Biochemist: The site on this bacterial DUF3024 domain-containing protein mixes charged side chains with aliphatic and aromatic ones. How does an 86-residue minibinder cover the greasy parts while satisfying the charges between them?

The target sequence is: MPLSEFERERIEKLFGEYCRSKVPPHVRNQIRIEYKIRGSEVKLFECRPRYDDPSIWTEMPVARFKKDEKKNTWFLYCADRNSKWHLFESNAENKDIEKLLTEVERDTTGIFWG

The starting binder is: NKVLRELEKLFEEYQDIRKEIDVAEHLGDEEEYEKAIEEFREWREELKEIVKKNKEDFREFLRRLEQYEGYERYRRFIRIARSAIQ

Backbone model:
Amino acid sequence: MPLSEFERERIEKLFGEYCRSKVPPHVRNQIRIEYKIRGSEVKLFECRPRYDDPSIWTEMPVARFKKDEKKNTWFLYCADRNSKWHLFESNAENKDIEKLLTEVERDTTGIFWG
Amino acid sequence: NKVLRELEKLFEEYQDIRKEIDVAEHLGDEEEYEKAIEEFREWREELKEIVKKNKEDFREFLRRLEQYEGYERYRRFIRIARSAIQ
Repeated sequence: MPLSEFERERIEKLFGEYCRSKVPPHVRNQIRIEYKIRGSEVKLFECRPRYDDPSIWTEMPVARFKKDEKKNTWFLYCADRNSKWHLFESNAENKDIEKLLTEVERDTTGIFWG
Repeated sequence: NKVLRELEKLFEEYQDIRKEIDVAEHLGDEEEYEKAIEEFREWREELKEIVKKNKEDFREFLRRLEQYEGYERYRRFIRIARSAIQ
């Protein structure tokens, strides 16, 4: 089931602000942070020009936030080097997606931003 | 420039290796963690060897990267790269 209109608008504001603030303006020709909403799922990507063709931008998955409609909670996933998703075990579940995004920004392990 | 391309390749390899170390540690996968740590050691030795033979090209590469120091991922690599100049 897709997110409610209210919930989607809150997420768009939250993630839009996060992605804009993550990258200094002077490096935006080399690095962009983007989000995508699909149904009840939000993904964060780090985007860079391709090394061998800078006119093409690649997308590296960083984090995935998936809402479990039955529990009315969000789950946080991290990506491995092969772009496979793994549950972020310690603090993966929260009713408030903003707290999971805060966990991604804190990145105490380095798994999201290196 | 061939050396600059090799250094850019090493920068991308660092990111892949760093991610594997962090994910393996998070998942408690000791075997994958040890493999990734050994991969990192090999990467570091390769970086040091290229830097020793190509100090001026490396300084130019580092100057280019320092423009992006405001982004944390570049900052970590820059610190490692600066330590490779002995």

Structural biologist: We can examine that substitution by substitution. Every structure and binding outcome here is computed, and none is measured.

Biochemist: The first step is E20Q with H26Q. Binder Glu20 rests on target Arg81, while binder His26 touches target Phe88, Glu89 and Ile111, hydrogen-bonding to the Glu89 backbone. Does the pair reduce binding?

Structural biologist: Yes, it reduces predicted binding. The variant cannot be placed reliably on the target, and neither substitution can be blamed separately.

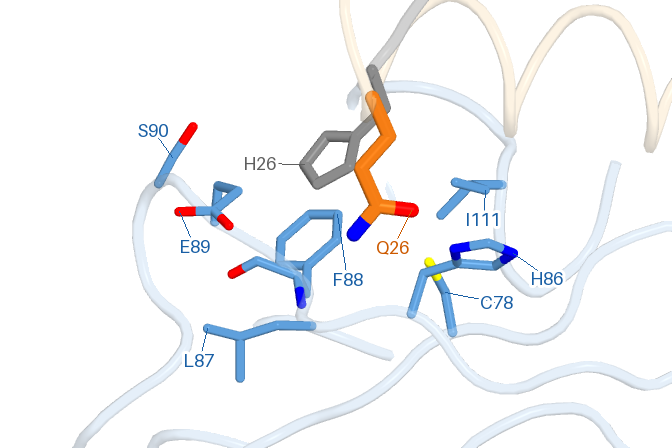
H26Q laid onto the earlier pose near target Phe88, Glu89 and Ile111, with the old side chain gray, the new one orange and target residues blue. Throughout, dashed lines are the polar contacts of just the one model drawn; some don't hold up in repeat predictions, and the text doesn't count them.

Biochemist: Binder Arg73 forms a salt bridge with target Glu46 and lies against Trp113. Where does R73K stand relative to the running best?

Structural biologist: Behind it in the predictions, with no dependable pose. Lysine keeps the charge, so arginine's reach or flat guanidinium group probably matters.

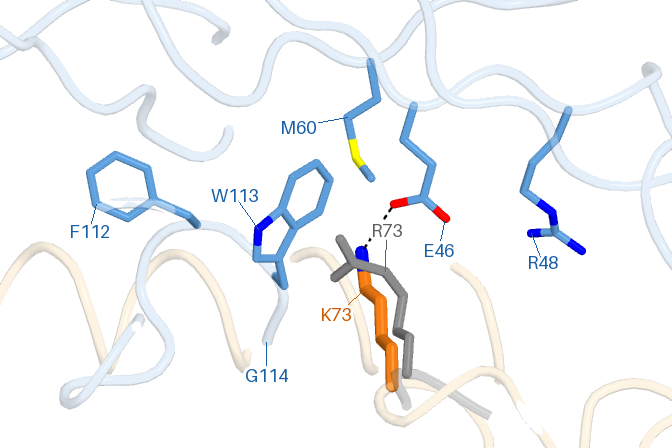
R73K near target Glu46 and Trp113.

Biochemist: H26R with Y74W replaces that same histidine and binder Tyr74, which touches target Ile31 and hydrogen-bonds to Arg48. What is the expected outcome?

Structural biologist: Binding is likely impaired, and the placement is uncertain. Either larger side chain might fit poorly, but their effects are not separated.

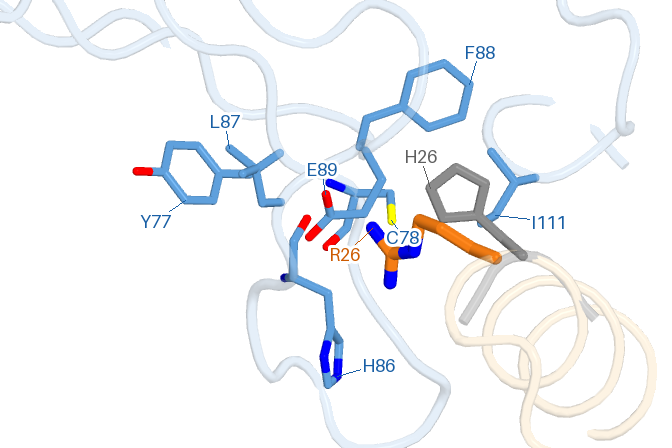
H26R laid onto the earlier pose near target Phe88, Glu89 and Ile111.

Biochemist: Binder Glu8 has no steady partner, while Glu20 meets target Arg81. Is the variant with E8K and E20R a poorer binder?

Structural biologist: Yes, it is predicted to be poorer, so we keep the starting design. No clear pose emerges, though added positive charge could plausibly repel the target's arginines.

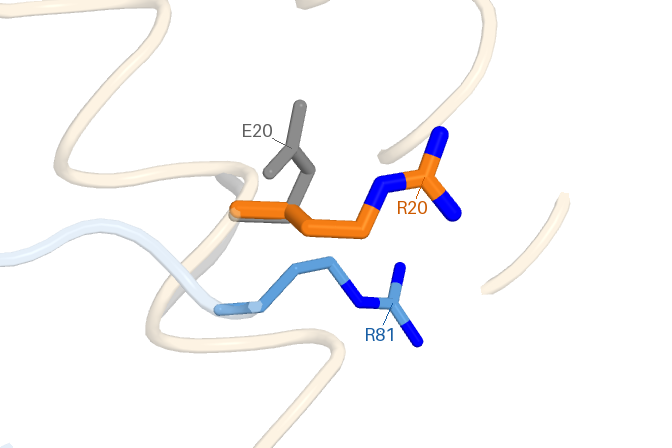
E20R laid onto the earlier pose beside target Arg81.

Biochemist: Binder Gln15 makes no consistent contact, and Asp16 grazes target Arg81. Does Q15L with D16A favour or disfavour binding?

Structural biologist: It favours predicted binding and becomes the running best. Leu15 just reaches target Arg48, and Ala16 still grazes Arg81. Those contacts explain little; both new residues are good helix formers and may steady the first helix.

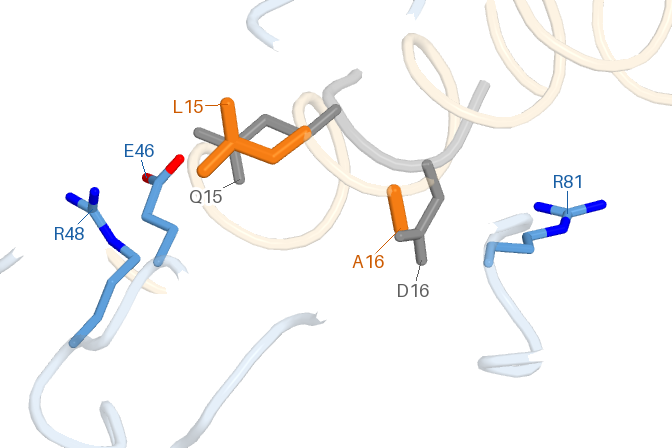
Q15L and D16A with target Glu46, Arg48 and Arg81.

Biochemist: Binder Arg18 has no regular contact with the target. In what direction, if any, would R18Y move binding?

Structural biologist: Sharply downward, as computed. The variant has no trustworthy placement, and the contacts don't explain the loss.

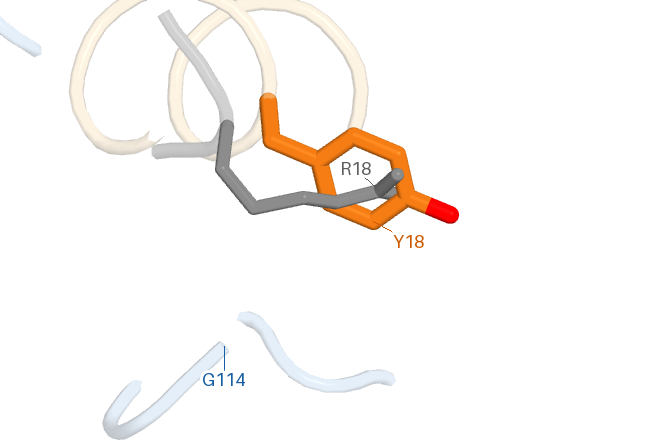
R18Y near target Gly114.

Biochemist: Binder Gln67 hydrogen-bonds through its backbone to target His26, while Arg73 pairs with target Glu46 and touches Met60 and Trp113. Does Q67H with R73L reduce binding?

Structural biologist: Yes, predicted binding falls greatly, and the pose is unresolved. Leucine cannot form the salt bridge, a plausible cause, although Q67H may contribute.

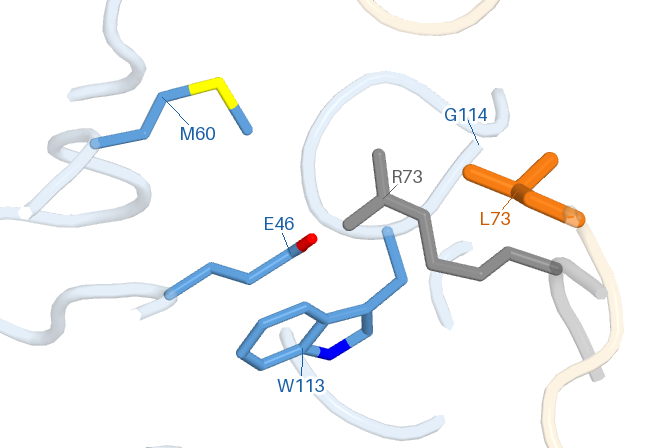
R73L among target Glu46, Met60 and Trp113.

Biochemist: Binder Glu39 forms a salt bridge with target Arg81, and Tyr71, in a binder loop, touches target Ile31. Where does E39Q with Y71W stand?

Structural biologist: Far behind the running best in predicted binding, without a reliable pose. Losing the charge pair or crowding the loop could each be responsible.

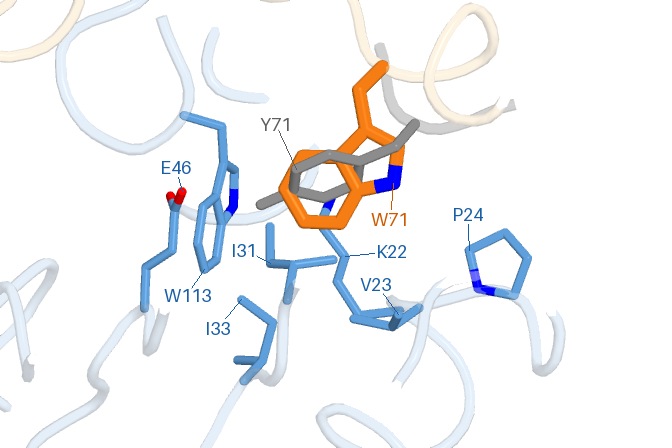
Y71W near target Ile31, Ile33 and Glu46.

Biochemist: Binder Glu12 lies against target Tyr51, and Glu20 now forms a salt bridge with target Arg81. What should we expect from E12D with E20Q?

Structural biologist: Likely improved binding, and both are carried forward. Asp12 forms a salt bridge with target Arg48, while Gln20 stays against Arg81 and hydrogen-bonds to its backbone. The shorter acid may position its charge better, but neither substitution is isolated.

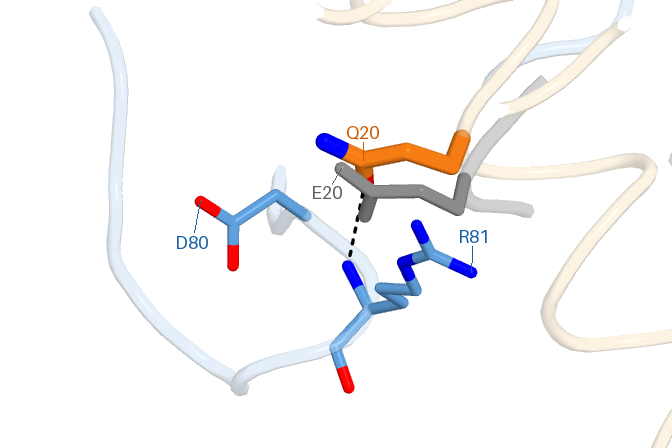
E20Q beside target Asp80 and Arg81.

Biochemist: Binder Leu15 brushes target Arg48, and Leu27 sits on target His86. Does L15F with L27W make a poorer binder?

Structural biologist: No, a better one by prediction, and the new running best. Phe15 has no steady contact, while Trp27 meets target Leu87 and Glu89. Binder Phe11, Lys19 and His26 gain contacts with target Arg48, Arg81 and Thr109 respectively, though binder Gln20 and Gln67 lose hydrogen bonds. The aromatic pair may reseat the first helix.

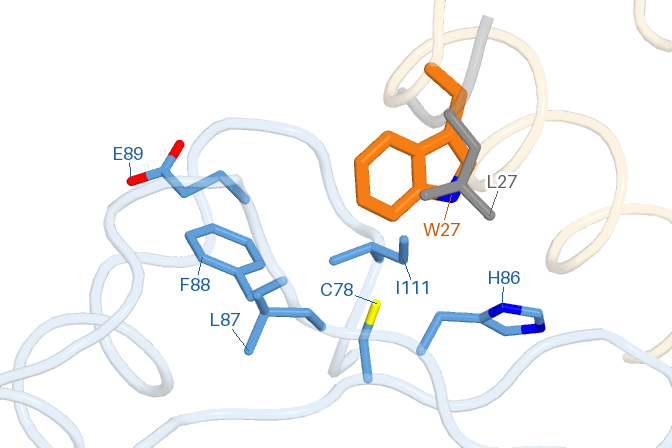
L27W near target His86, Leu87 and Glu89.

Biochemist: Binder Gln20 now only skims target Arg81, as Gly70 does target Pro24. Does Q20Y with G70F favour or disfavour binding?

Structural biologist: It strongly disfavours modelled binding. Tyr20 rests on target Arg81 and Phe70 on Pro24 and Val27, but binder Arg5, Ala16 and Tyr68 lose contacts. The added bulk may displace the binder, or its loop may need glycine's flexibility.

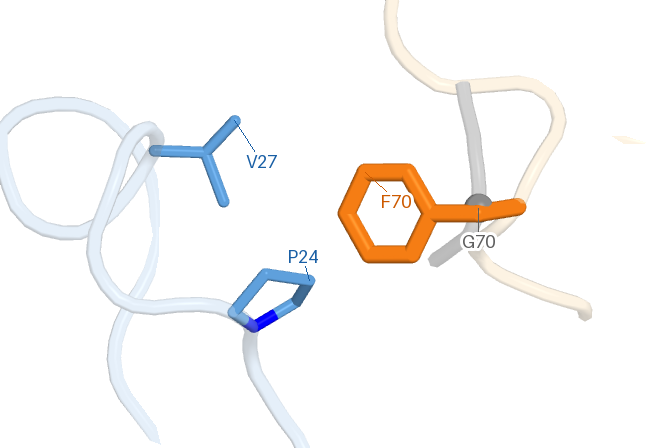
G70F beside target Pro24 and Val27.

Biochemist: Binder His26 now nestles among target Phe88, Thr109 and Ile111, hydrogen-bonding to Thr109 and the Phe88 backbone. Which way would H26Q alone move binding?

Structural biologist: Steeply downward in the prediction. Gln26 touches target Phe88 and Glu89 but makes neither hydrogen bond, and binder Lys19 comes off target Arg81. The imidazole ring seems to combine packing and polar geometry in a way the flexible amide cannot.

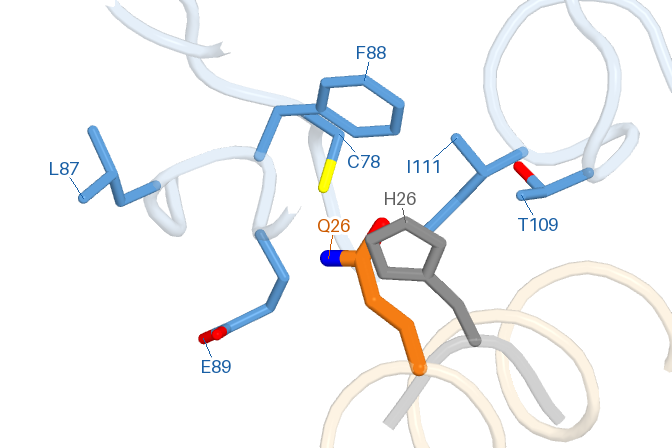
H26Q among target Phe88, Glu89, Thr109 and Ile111.

Biochemist: Binder Glu8 now has a salt bridge with target Arg48 and touches Tyr51. Does E8M reduce binding?

Structural biologist: No, it increases predicted binding, so Met8 joins the running best. It stays on Tyr51 without the salt bridge, and binder Tyr74 gains a hydrogen bond to target Glu46. Methionine probably suits the aromatic surface better, and with binder Asp12 available to Arg48, a second acid may be dispensable.

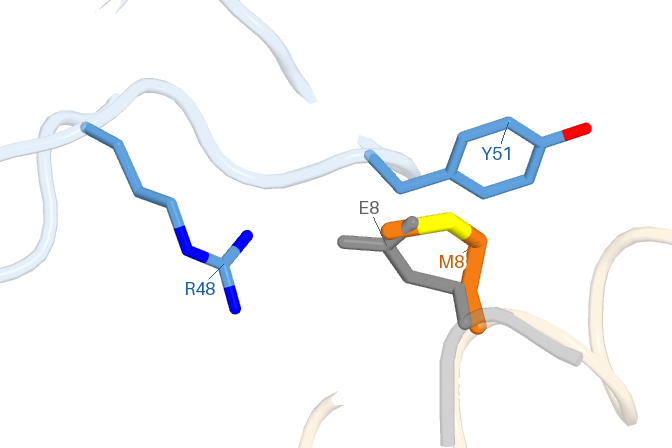
E8M beside target Arg48 and Tyr51.

Biochemist: Binder Gln67 touches target Gln30, and the backbone of binder Glu69 hydrogen-bonds to target His26. Where does Q67E with E69F stand?

Structural biologist: Far behind the running best, as modelled. Glu67 takes over that backbone bond, Phe69 finds no steady partner, and binder Lys19 loses its hold on target Ala79 and Arg81. Changes around this loop may therefore disturb the first helix's fit.

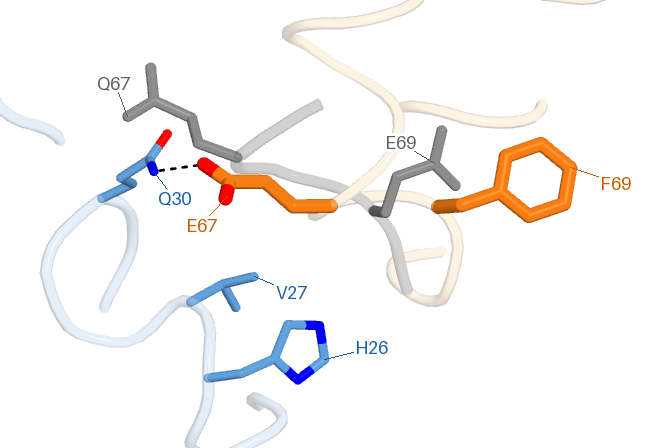
Q67E and E69F near target His26, Val27 and Gln30.

Biochemist: Binder Arg5 lies on target Tyr51, and Tyr68 on target Gln30 and Ile31. What is expected of R5L with Y68N?

Structural biologist: Binding is likely much impaired. Both replacements keep those partners, and Asn68 adds target Val27, yet binder Gln67, Glu69 and Arg73 lose contacts. The tyrosine ring may support that region, although losing Arg5 could also matter.

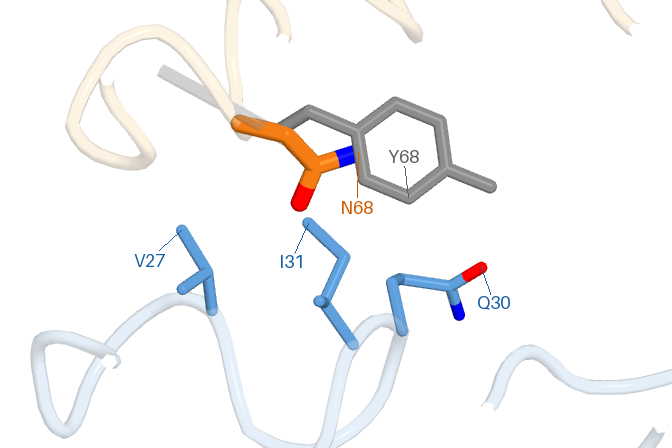
Y68N near target Val27, Gln30 and Ile31.

Biochemist: R5I with W27K replaces that same arginine and binder Trp27, now resting on target Phe88. Is this a poorer binder?

Structural biologist: Yes, poorer by prediction. Ile5 keeps target Tyr51 and Lys27 meets His86, but binder His26 trades its hydrogen bonds to target Phe88 and Thr109 for one to the Glu89 backbone. Tryptophan may help position the histidine, though the pair leaves that unproven.

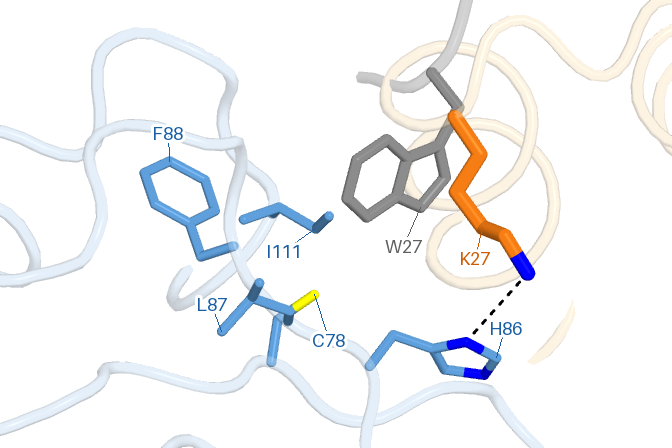
W27K near target His86 and Phe88.

Biochemist: Binder Asp22 touches target Gly110, and binder His26 retains its bonds to target Phe88 and Thr109. Does D22F with H26Q favour or disfavour binding?

Structural biologist: It heavily disfavours computed binding. Phe22 covers target Phe88, Thr109 and Ile111, the histidine's former partners, while Gln26 hardly reaches the target. Binder Lys19 also loses a hydrogen bond to the backbone of target Ile111. Apparently a nearby nonpolar ring cannot stand in for the histidine.

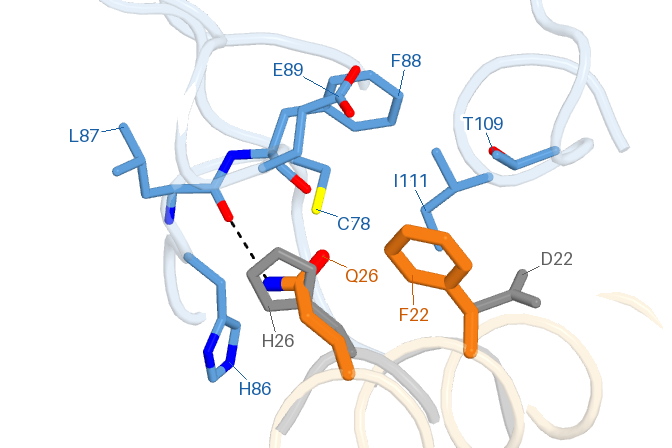
D22F and H26Q near target Phe88, Thr109 and Ile111, with the old binder laid onto the new pose.

Biochemist: With Met8 present and binder His26 making those same bonds, in what direction would H26Q alone move binding?

Structural biologist: Far downward, the prediction says. Gln26 hydrogen-bonds to the backbone of target Leu87 and touches Phe88 and Glu89, but leaves Thr109 and Ile111, while binder Trp27 slips off Phe88. A different hydrogen bond seems not to restore the ring's fit.

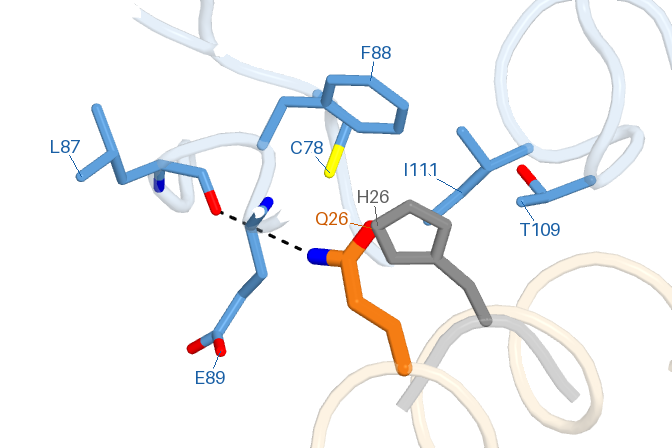
H26Q near target Leu87, Phe88, Glu89 and Thr109.

Biochemist: Which design comes out best overall?

Structural biologist: The one carrying E8M, E12D, Q15F (by way of leucine), D16A, E20Q and L27W. It is predicted to bind far better than the start, with a confidently modelled interface.

Its sequence is: NKVLRELMKLFDEYFAIRKQIDVAEHWGDEEEYEKAIEEFREWREELKEIVKKNKEDFREFLRRLEQYEGYERYRRFIRIARSAIQ

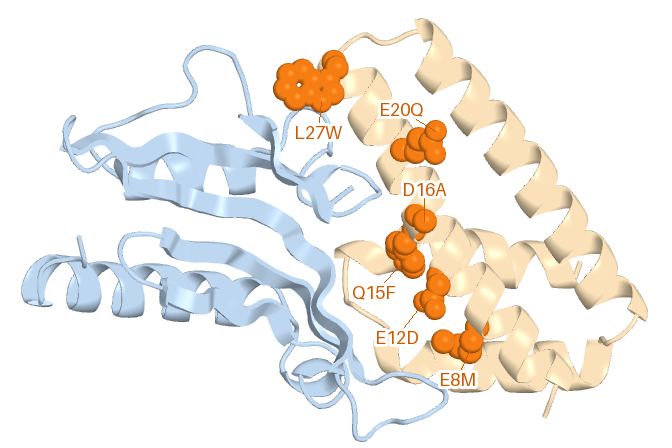
The whole final complex, with the target pale blue, the binder pale orange and side chains that differ from the start as orange spheres.

Biochemist: So what does this target want from a binder?

Structural biologist: On the binder's first helix, the predictions favour histidine at 26, bonded to target Phe88 and Thr109, and methionine over glutamate at 8, against target Tyr51. Single substitutions support both. Aspartate at 12 for target Arg48, alanine at 16 by Arg81 and tryptophan at 27 on Phe88 are favoured too, though only as members of pairs. Binder Lys19, never varied, hydrogen-bonds to the target backbone.

Elsewhere, the favoured design keeps an acid at 39 for target Arg81 and arginine at 73 for Glu46 and Trp113. Binder tyrosines 68, 71 and 74 gather around target Ile31, with the latter two hydrogen-bonding to Glu46.

The predictions disfavour glutamine at 26, lysine at 73 and tyrosine at 18. Paired substitutions also caution against positive charges at 8 and 20, and against added bulk in the loop from 69 to 71. A new local contact is a poor guide on its own, because several variants gain one, lose others across the interface and fall in predicted binding.